Mutating a minibinder against a DUF4291 domain-containing protein

Target, DUF4291 domain-containing protein: MEKKICASYTENSIRVYQAYNNKVAEECLKLGTFGESFKMERMTWIKPSFLWMMYRCGWGKKENQERVLAIDISRNGFEEMLSNVVLSTYSEKVYKSHENWKFQLKTSNVRCQWDPERDIYGNKLDRRSIQIGLQGEMVYKYVNNLILNIEDMTNKVSKWSKDIRDKKLDFKELPVENEYYVDNLIKEKLGMSI

Starting binder: MSEEEKKKMEKKIKLIRKYFYLIMKDFPEGERKDLEKNFEKFMKVLEEKMSLEAAEAVLKSMPEDHRDILNQLLMLDEDEYHPLLDSYLF

Predicted structure:
């Protein structure tokens, strides 16, 4: 399956998605970043793909994922994350040995996982979607330095989920995502084709 | 294999089964049967050989996405929080 980063982005920002319960989300919207209910000690996963986030959270229907947040972060911060990734799956192309990979995996603050991308109906596509896991120093930077804007998508997601069920969705209303280009050093770390 | 090593492996096997079925709760129904079939093949080897290396070798014959899931289950440790599996649960 092809590995590409598809995202909504500008010159200075990239949009990622997360879904939480009401308590975490309301604090986040009030403060402009995550508050006291957010668990800094757990790995935090961010997803540039809207449809992958929808597949994971069931369009806001899953318990503790009822609130969908679109979070704009600095592109420099995102590329710092990518520069520090360890893949969640072993790759002979990327790592010298299984042992070296397992050591890096246990000591890294940033993880990358490539999951099958999904269409609006949850069917697998022939490409992979990126997830990025943050912990330790990197989640601290994310929460305190990298967030530029937060949009509450919950009502839009609820409407679109209903429109899909009713076969009335106007696909032009969904977030527009394009290929997000990274340099060859980052591609190598991510196990992408050069 | 010492009695202590056997007990540790048995606890790991229970943990692997627990997390697999948590992942399966959210897995699409039409995709579950093939993944479950491969999981039981993988678990049969792990349980019979009591060997992580033997179980890992079985994964080479499987589709990439099945290998990805089952490899992450092999990384489970009873005494640690396992953030890799959060990517399948959250």
């Amino acid at each position: 399956m092809e590995k590409k980063i598809c995202a909504s982005y500008t010159e200075n920002s990239i949009r990622v998605y997360q879904a939480y319960n009401n308590k975490v989300a309301e604090e986040c919207l009030k403060l402009g970043t995550f508050g006291e209910s957010f668990k800094m000690e757990r790995m935090t996963w961010i997803k540039p793909s809207f449809l992958w986030m929808m597949y994971r959270c069931g369009w806001g229907k899953k318990e503790n994922q009822e609130r969908v947040l679109a979070i704009d972060i600095s592109r420099n911060g995102f590329e710092e994350m990518l520069s520090n990734v360890v893949l969640s799956t072993y790759s002979e192309k990327v790592y010298k040995s299984h042992e070296n990979w397992k050591f890096q995996l246990k000591t890294s603050n940033v993880r990358c996982q490539w999951d099958p991308e999904r269409d609006i109906y949850g069917n697998k596509l022939d490409r992979r979607s990126i997830q990025i896991g943050l912990q330790g120093e990197m989640v601290y930077k994310y929460v305190n330095n990298l967030i530029l804007n937060i949009e509450d998508m919950t009502n839009k997601v609820s409407k679109w989920s209903k429109d899909i069920r009713d076969k009335k969705l106007d696909f032009k209303e969904l977030p527009v995502e394009n290929e997000y280009y990274v340099d060859n050093l980052i591609k190598e770390k991510l196990g992408m084709s050069i | 294999m010492s009695e202590e090593e056997k007990k540790k492996m048995e606890k790991k096997i229970k943990l692997i089964r627990k997390y697999f079925y948590l992942i399966m709760k959210d897995f699409p129904e039409g995709e579950r049967k093939d993944l479950e079939k491969n999981f039981e093949k993988f678990m049969k080897v792990l349980e019979e050989k009591m060997s992580l290396e033997a179980a890992e070798a079985v994964l080479k014959s499987m589709p990439e996405d099945h290998r990805d899931i089952l490899n992450q289950l092999l990384m489970l440790d009873e005494d640690e929080y396992h953030p890799l599996l959060d990517s399948y649960l959250f």

Every structure and effect reported here was a computed prediction, not a measurement.

1. The first trial changed the starting binder, the initial reference, by E to D at position 31, Q to H at 72, M to Y at 75 and S to W at 87. E31 had paired with target R118, M75 had rested on target K102, and Q72 and S87 had hydrogen-bonded to target Q113. Predicted binding dropped. The variant had no reliable placement on the target, and no single mutation could be blamed.

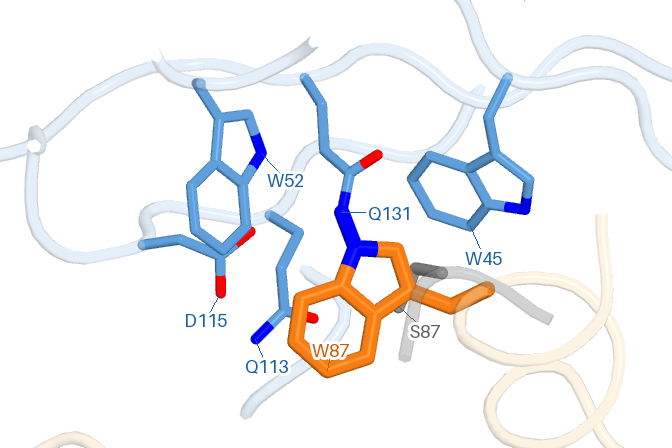
S to W at position 87, with the old side chain gray, the new one orange, and target residues including W45, Q113 and Q131 blue. Throughout, dashed lines are the polar contacts of just the one model drawn; some don't hold up in repeat predictions, and the text doesn't count them.

2. The mutation was D to E at position 68, whose aspartate in helix 4 had formed a salt bridge with target R128. The swap left a weaker predicted binder, with no dependable bound structure. Since the charge was unchanged, side-chain length probably mattered.

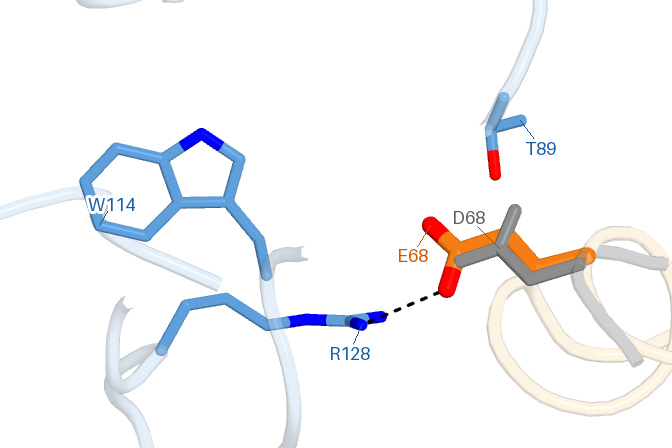
D to E at position 68, beside target T89, W114 and R128.

3. Y to D at position 81 replaced a helix 5 tyrosine that had lain against target R42. Modelled binding came out weaker than for the reference, and the new contacts were uncertain. Aspartate can pair with arginine, but it apparently could not stand in for the broad ring.

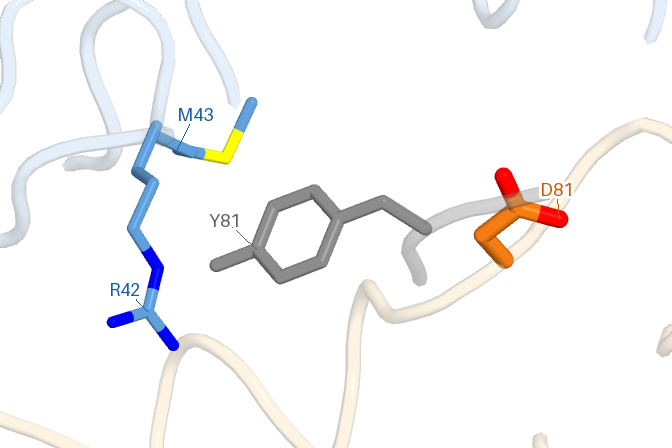
Y to D at position 81, near target R42 and M43.

4. This trial combined D to Y at position 26, P to F at 28, E to W at 80 and Y to L at 88. D26 had paired with target K62, P28 had leaned on target Y55, E80 had grazed target K106, and Y88 had contacted target R56 and Q113. The predicted hold was looser. No clear binding geometry emerged to show why.

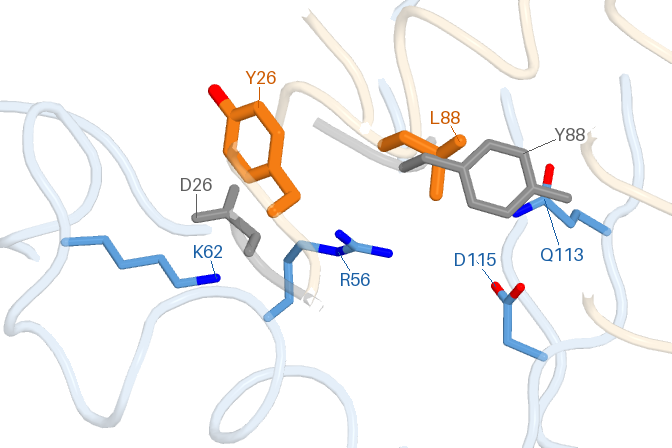
D to Y at position 26 and Y to L at 88, with target R56, K62, Q113 and D115.

5. The mutations were M to E at position 75, Y to D at 81, D to L at 86 and Y to N at 88. M75 had touched target K102, Y81 and D86 had engaged target R42, and Y88 had met target R56 and Q113. The set made for a worse predicted binder that could not be placed reliably. D81 had already been unfavorable alone, so the others' effects stayed unknown.

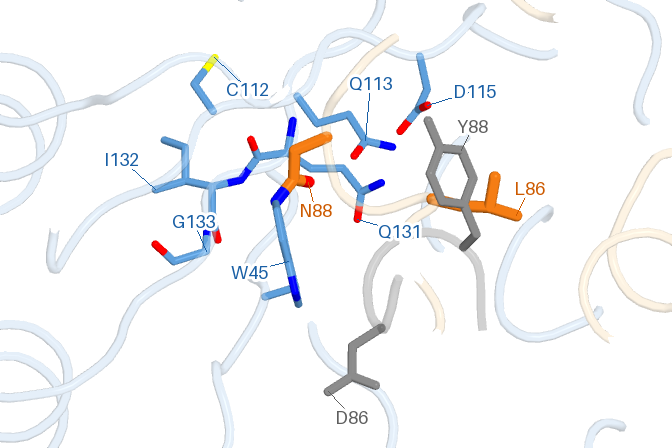
Y to N at position 88 and D to L at 86, overlaid on the earlier design's pose near target W45, Q113, D115 and Q131.

6. The binder was modified by Q to F at position 72, where the helix 4 glutamine had hydrogen-bonded to target Q113. Its computed affinity fell, and its position on the target was unresolved. The phenyl ring's bulk, or its inability to make that bond, may have been responsible.

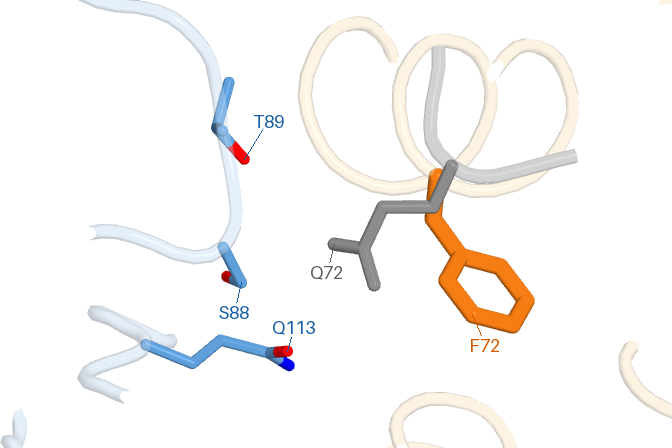
Q to F at position 72, facing target S88, T89 and Q113.

7. G to K at position 30 added a side chain in helix 2, where glycine had made no lasting target contact. Predicted binding rose, and this variant became the reference. The lysine hydrogen-bonded to target N123, so its reach probably extended the interface. Replacing glycine may also have steadied the helix.

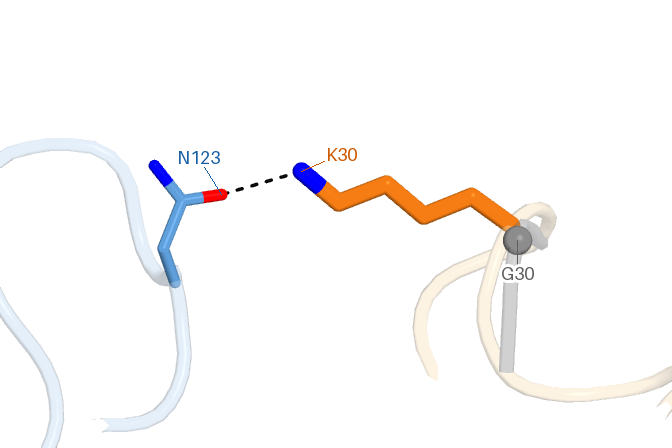
G to K at position 30, with target N123.

8. D to Q at position 26 neutralized a helix 1 residue that had formed salt bridges with target R56 and K62. The swap left an about equally good predicted binder and was not carried forward. Glutamine made side-chain and backbone hydrogen bonds with K62, which plausibly offset the lost charge pairing.

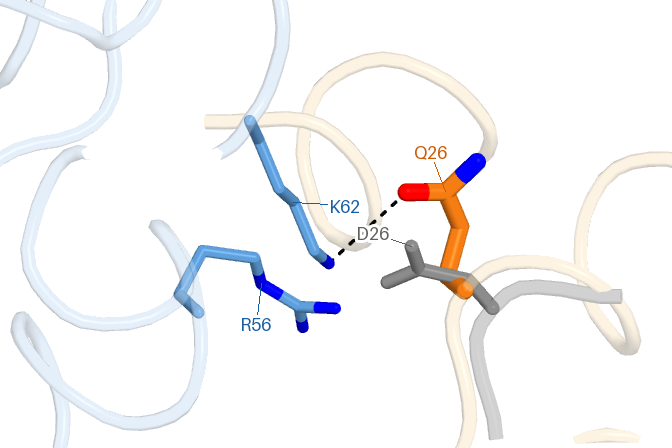
D to Q at position 26, beside target R56 and K62.

9. This trial made E to D at position 31, D to Q at 68, D to W at 86 and L to Q at 89. The acids had paired with target R118, R128 and R42, respectively, while L89 had only brushed target R56, K62 and Q65. Modelled binding came out far weaker than for the reference, with no trustworthy pose. Disturbing several salt bridges at once was a plausible cause.

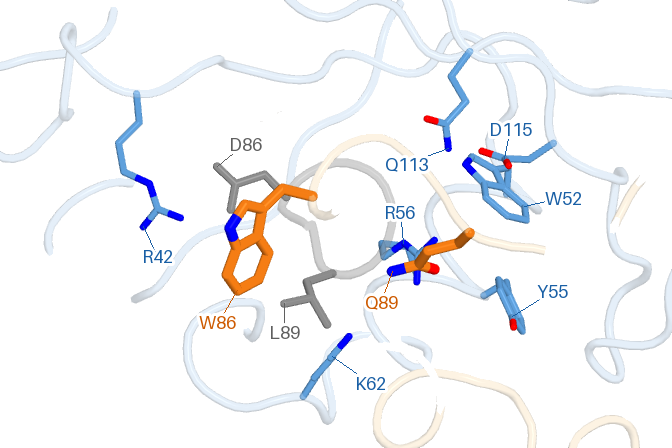
L to Q at position 89 and D to W at 86, overlaid on the earlier design's pose near target R42, R56 and K62.

10. The mutation was E to Q at position 31, whose helix 2 glutamate had paired with target R118 and lain against target K124. The predicted hold was far looser, and no reliable contacts could be read. Glutamine is nearly the same size, which pointed to the negative charge as the important feature.

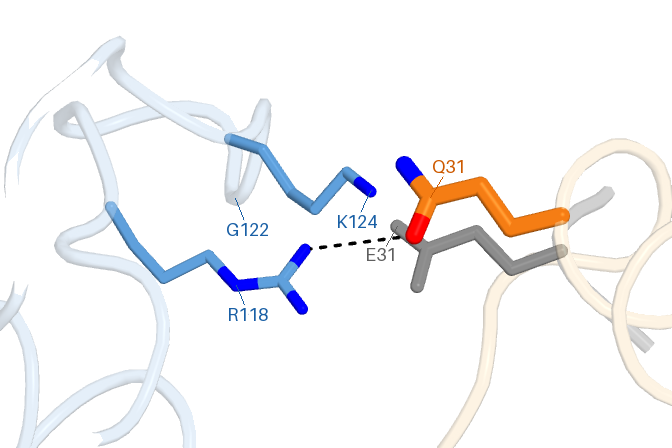
E to Q at position 31, with target R118, G122 and K124.

11. The mutations were E to Q at position 64, M to E at 75, P to M at 83 and L to D at 89. E64 had paired with target R128, M75 had touched target W101 and K102, P83 had met target M43 and R111, and L89 had made only glancing contacts. Together they made for a worse predicted binder. Its bound arrangement was too uncertain to identify a cause.

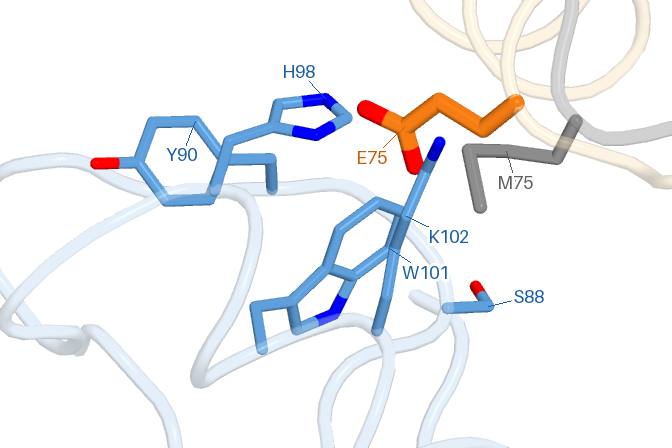
M to E at position 75, overlaid on the earlier design's pose near target H98, W101 and K102.

12. The binder received P to S at position 28, K to E at 30, D to E at 65 and N to Q at 71. P28 had touched target Y55, K30 target N123, and D65 target P116 and K124, while N71 had lacked a steady partner. Computed affinity fell. S28 and E30 made no lasting contacts, and E65 kept only the K124 salt bridge. These losses apparently outweighed new hydrogen bonds from binder Q71 to the backbone of target Y90 and from binder E31 to target Y55.

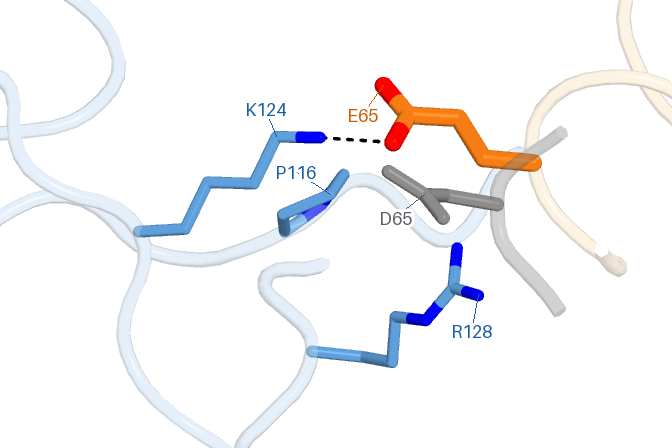
D to E at position 65, near target P116, K124 and R128.

13. S to L at position 87 replaced a helix 5 serine that had sat against target W45, hydrogen-bonded to target Q113 and made backbone bonds with target R56 and Q131. Predicted binding dropped, leaving no well-defined complex. The site probably suited a small polar residue, consistent with the set containing W87 in trial 1.

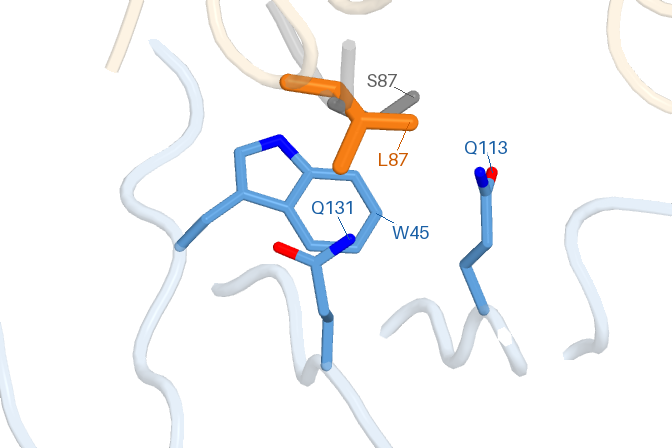
S to L at position 87, among target W45, Q113 and Q131.

14. The mutation was M to Y at position 75, where the helix 4 methionine had rested on target W101 and K102. The swap left a far stronger predicted binder, which became the reference. Tyrosine lay against target H98 and W101, suggesting that a ring suited this aromatic patch. Binder Q72 gained hydrogen bonds to target S88 and T89, binder N71 met target T89, and binder P83 lost contact with target M43. In trial 1, the accompanying mutations had probably masked this benefit.

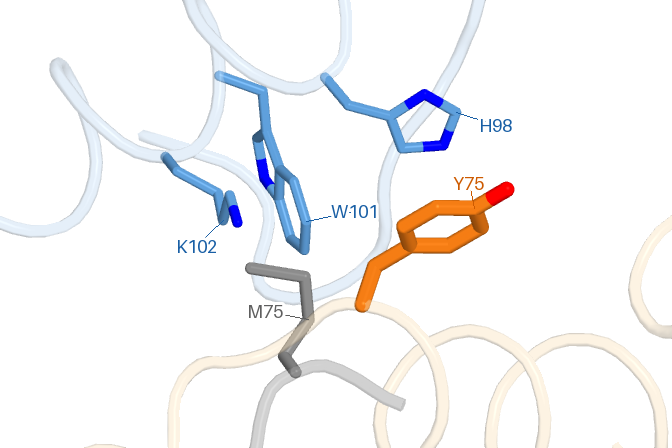
M to Y at position 75, beside target H98, W101 and K102.

15. This trial combined D to Q at position 26, H to Q at 82, P to N at 83 and F to Q at 90. D26 had paired with target R56 and K62, H82 had grazed target R42, P83 had brushed target W45 and R111, and the terminal F90 had contacted target K47 and Q65. Modelled binding came out stronger than for the reference, and all four were kept. Q26 hydrogen-bonded to target K62, Q82 had no steady partner, and N83 touched target M43 and made a backbone bond with target W45. Q90 lay against target R42 and W45 and hydrogen-bonded to the backbone of target M43 and W45. An amide plausibly suited that exposed backbone, although no trial isolated its contribution.

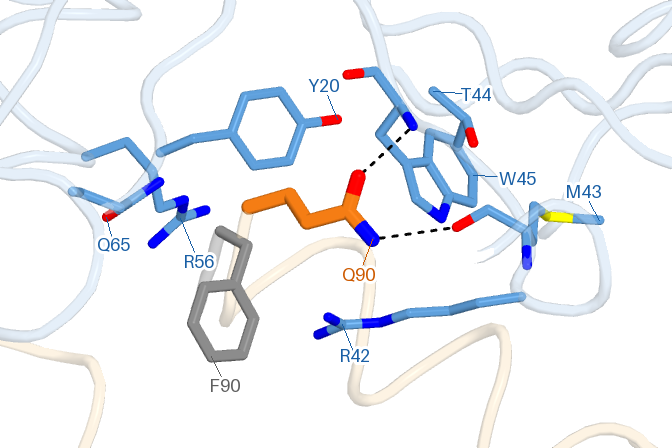
F to Q at position 90, with target residues including R42, M43, W45 and Q65.

The best design overall came from trial 15 and was predicted to bind far better than the start. It carried Q26, K30, Y75, Q82, N83 and Q90.

Final binder: MSEEEKKKMEKKIKLIRKYFYLIMKQFPEKERKDLEKNFEKFMKVLEEKMSLEAAEAVLKSMPEDHRDILNQLLYLDEDEYQNLLDSYLQ

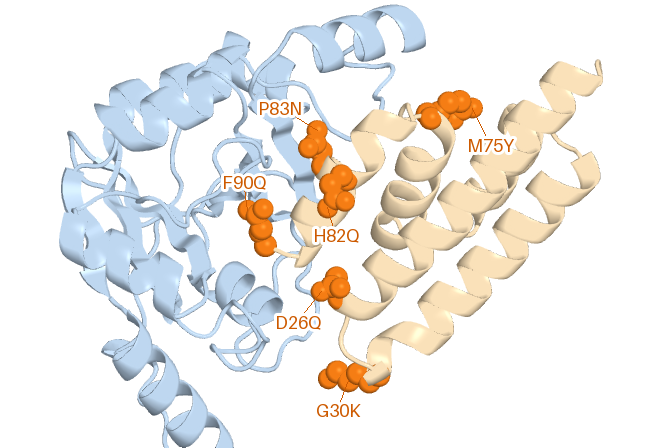
The final complex, with the target pale blue, the binder pale orange, and side chains that differed from the start as orange spheres.

For this target, the predictions favored acidic binder residues facing its basic ones: E31 at target R118, E64 and D68 at target R128, D65 at target K124, and D86 at target R42. Single mutations supported the charge at binder position 31 and the shorter acid at 68, whereas 26 tolerated a neutral amide.

They also favored tyrosine at binder position 75, against target H98 and W101, along with serine at 87, glutamine at 72 and tyrosine at 81. Lysine at 30 helped, although its bond to target N123 was not among the final contacts. Amides at 83 and 90, near target M43 and W45, were favored only as part of a group. The clearest changes to avoid in the binder were neutralizing E31, lengthening D68, trading Y81 for aspartate, and putting bulky hydrophobic residues at 72 or 87.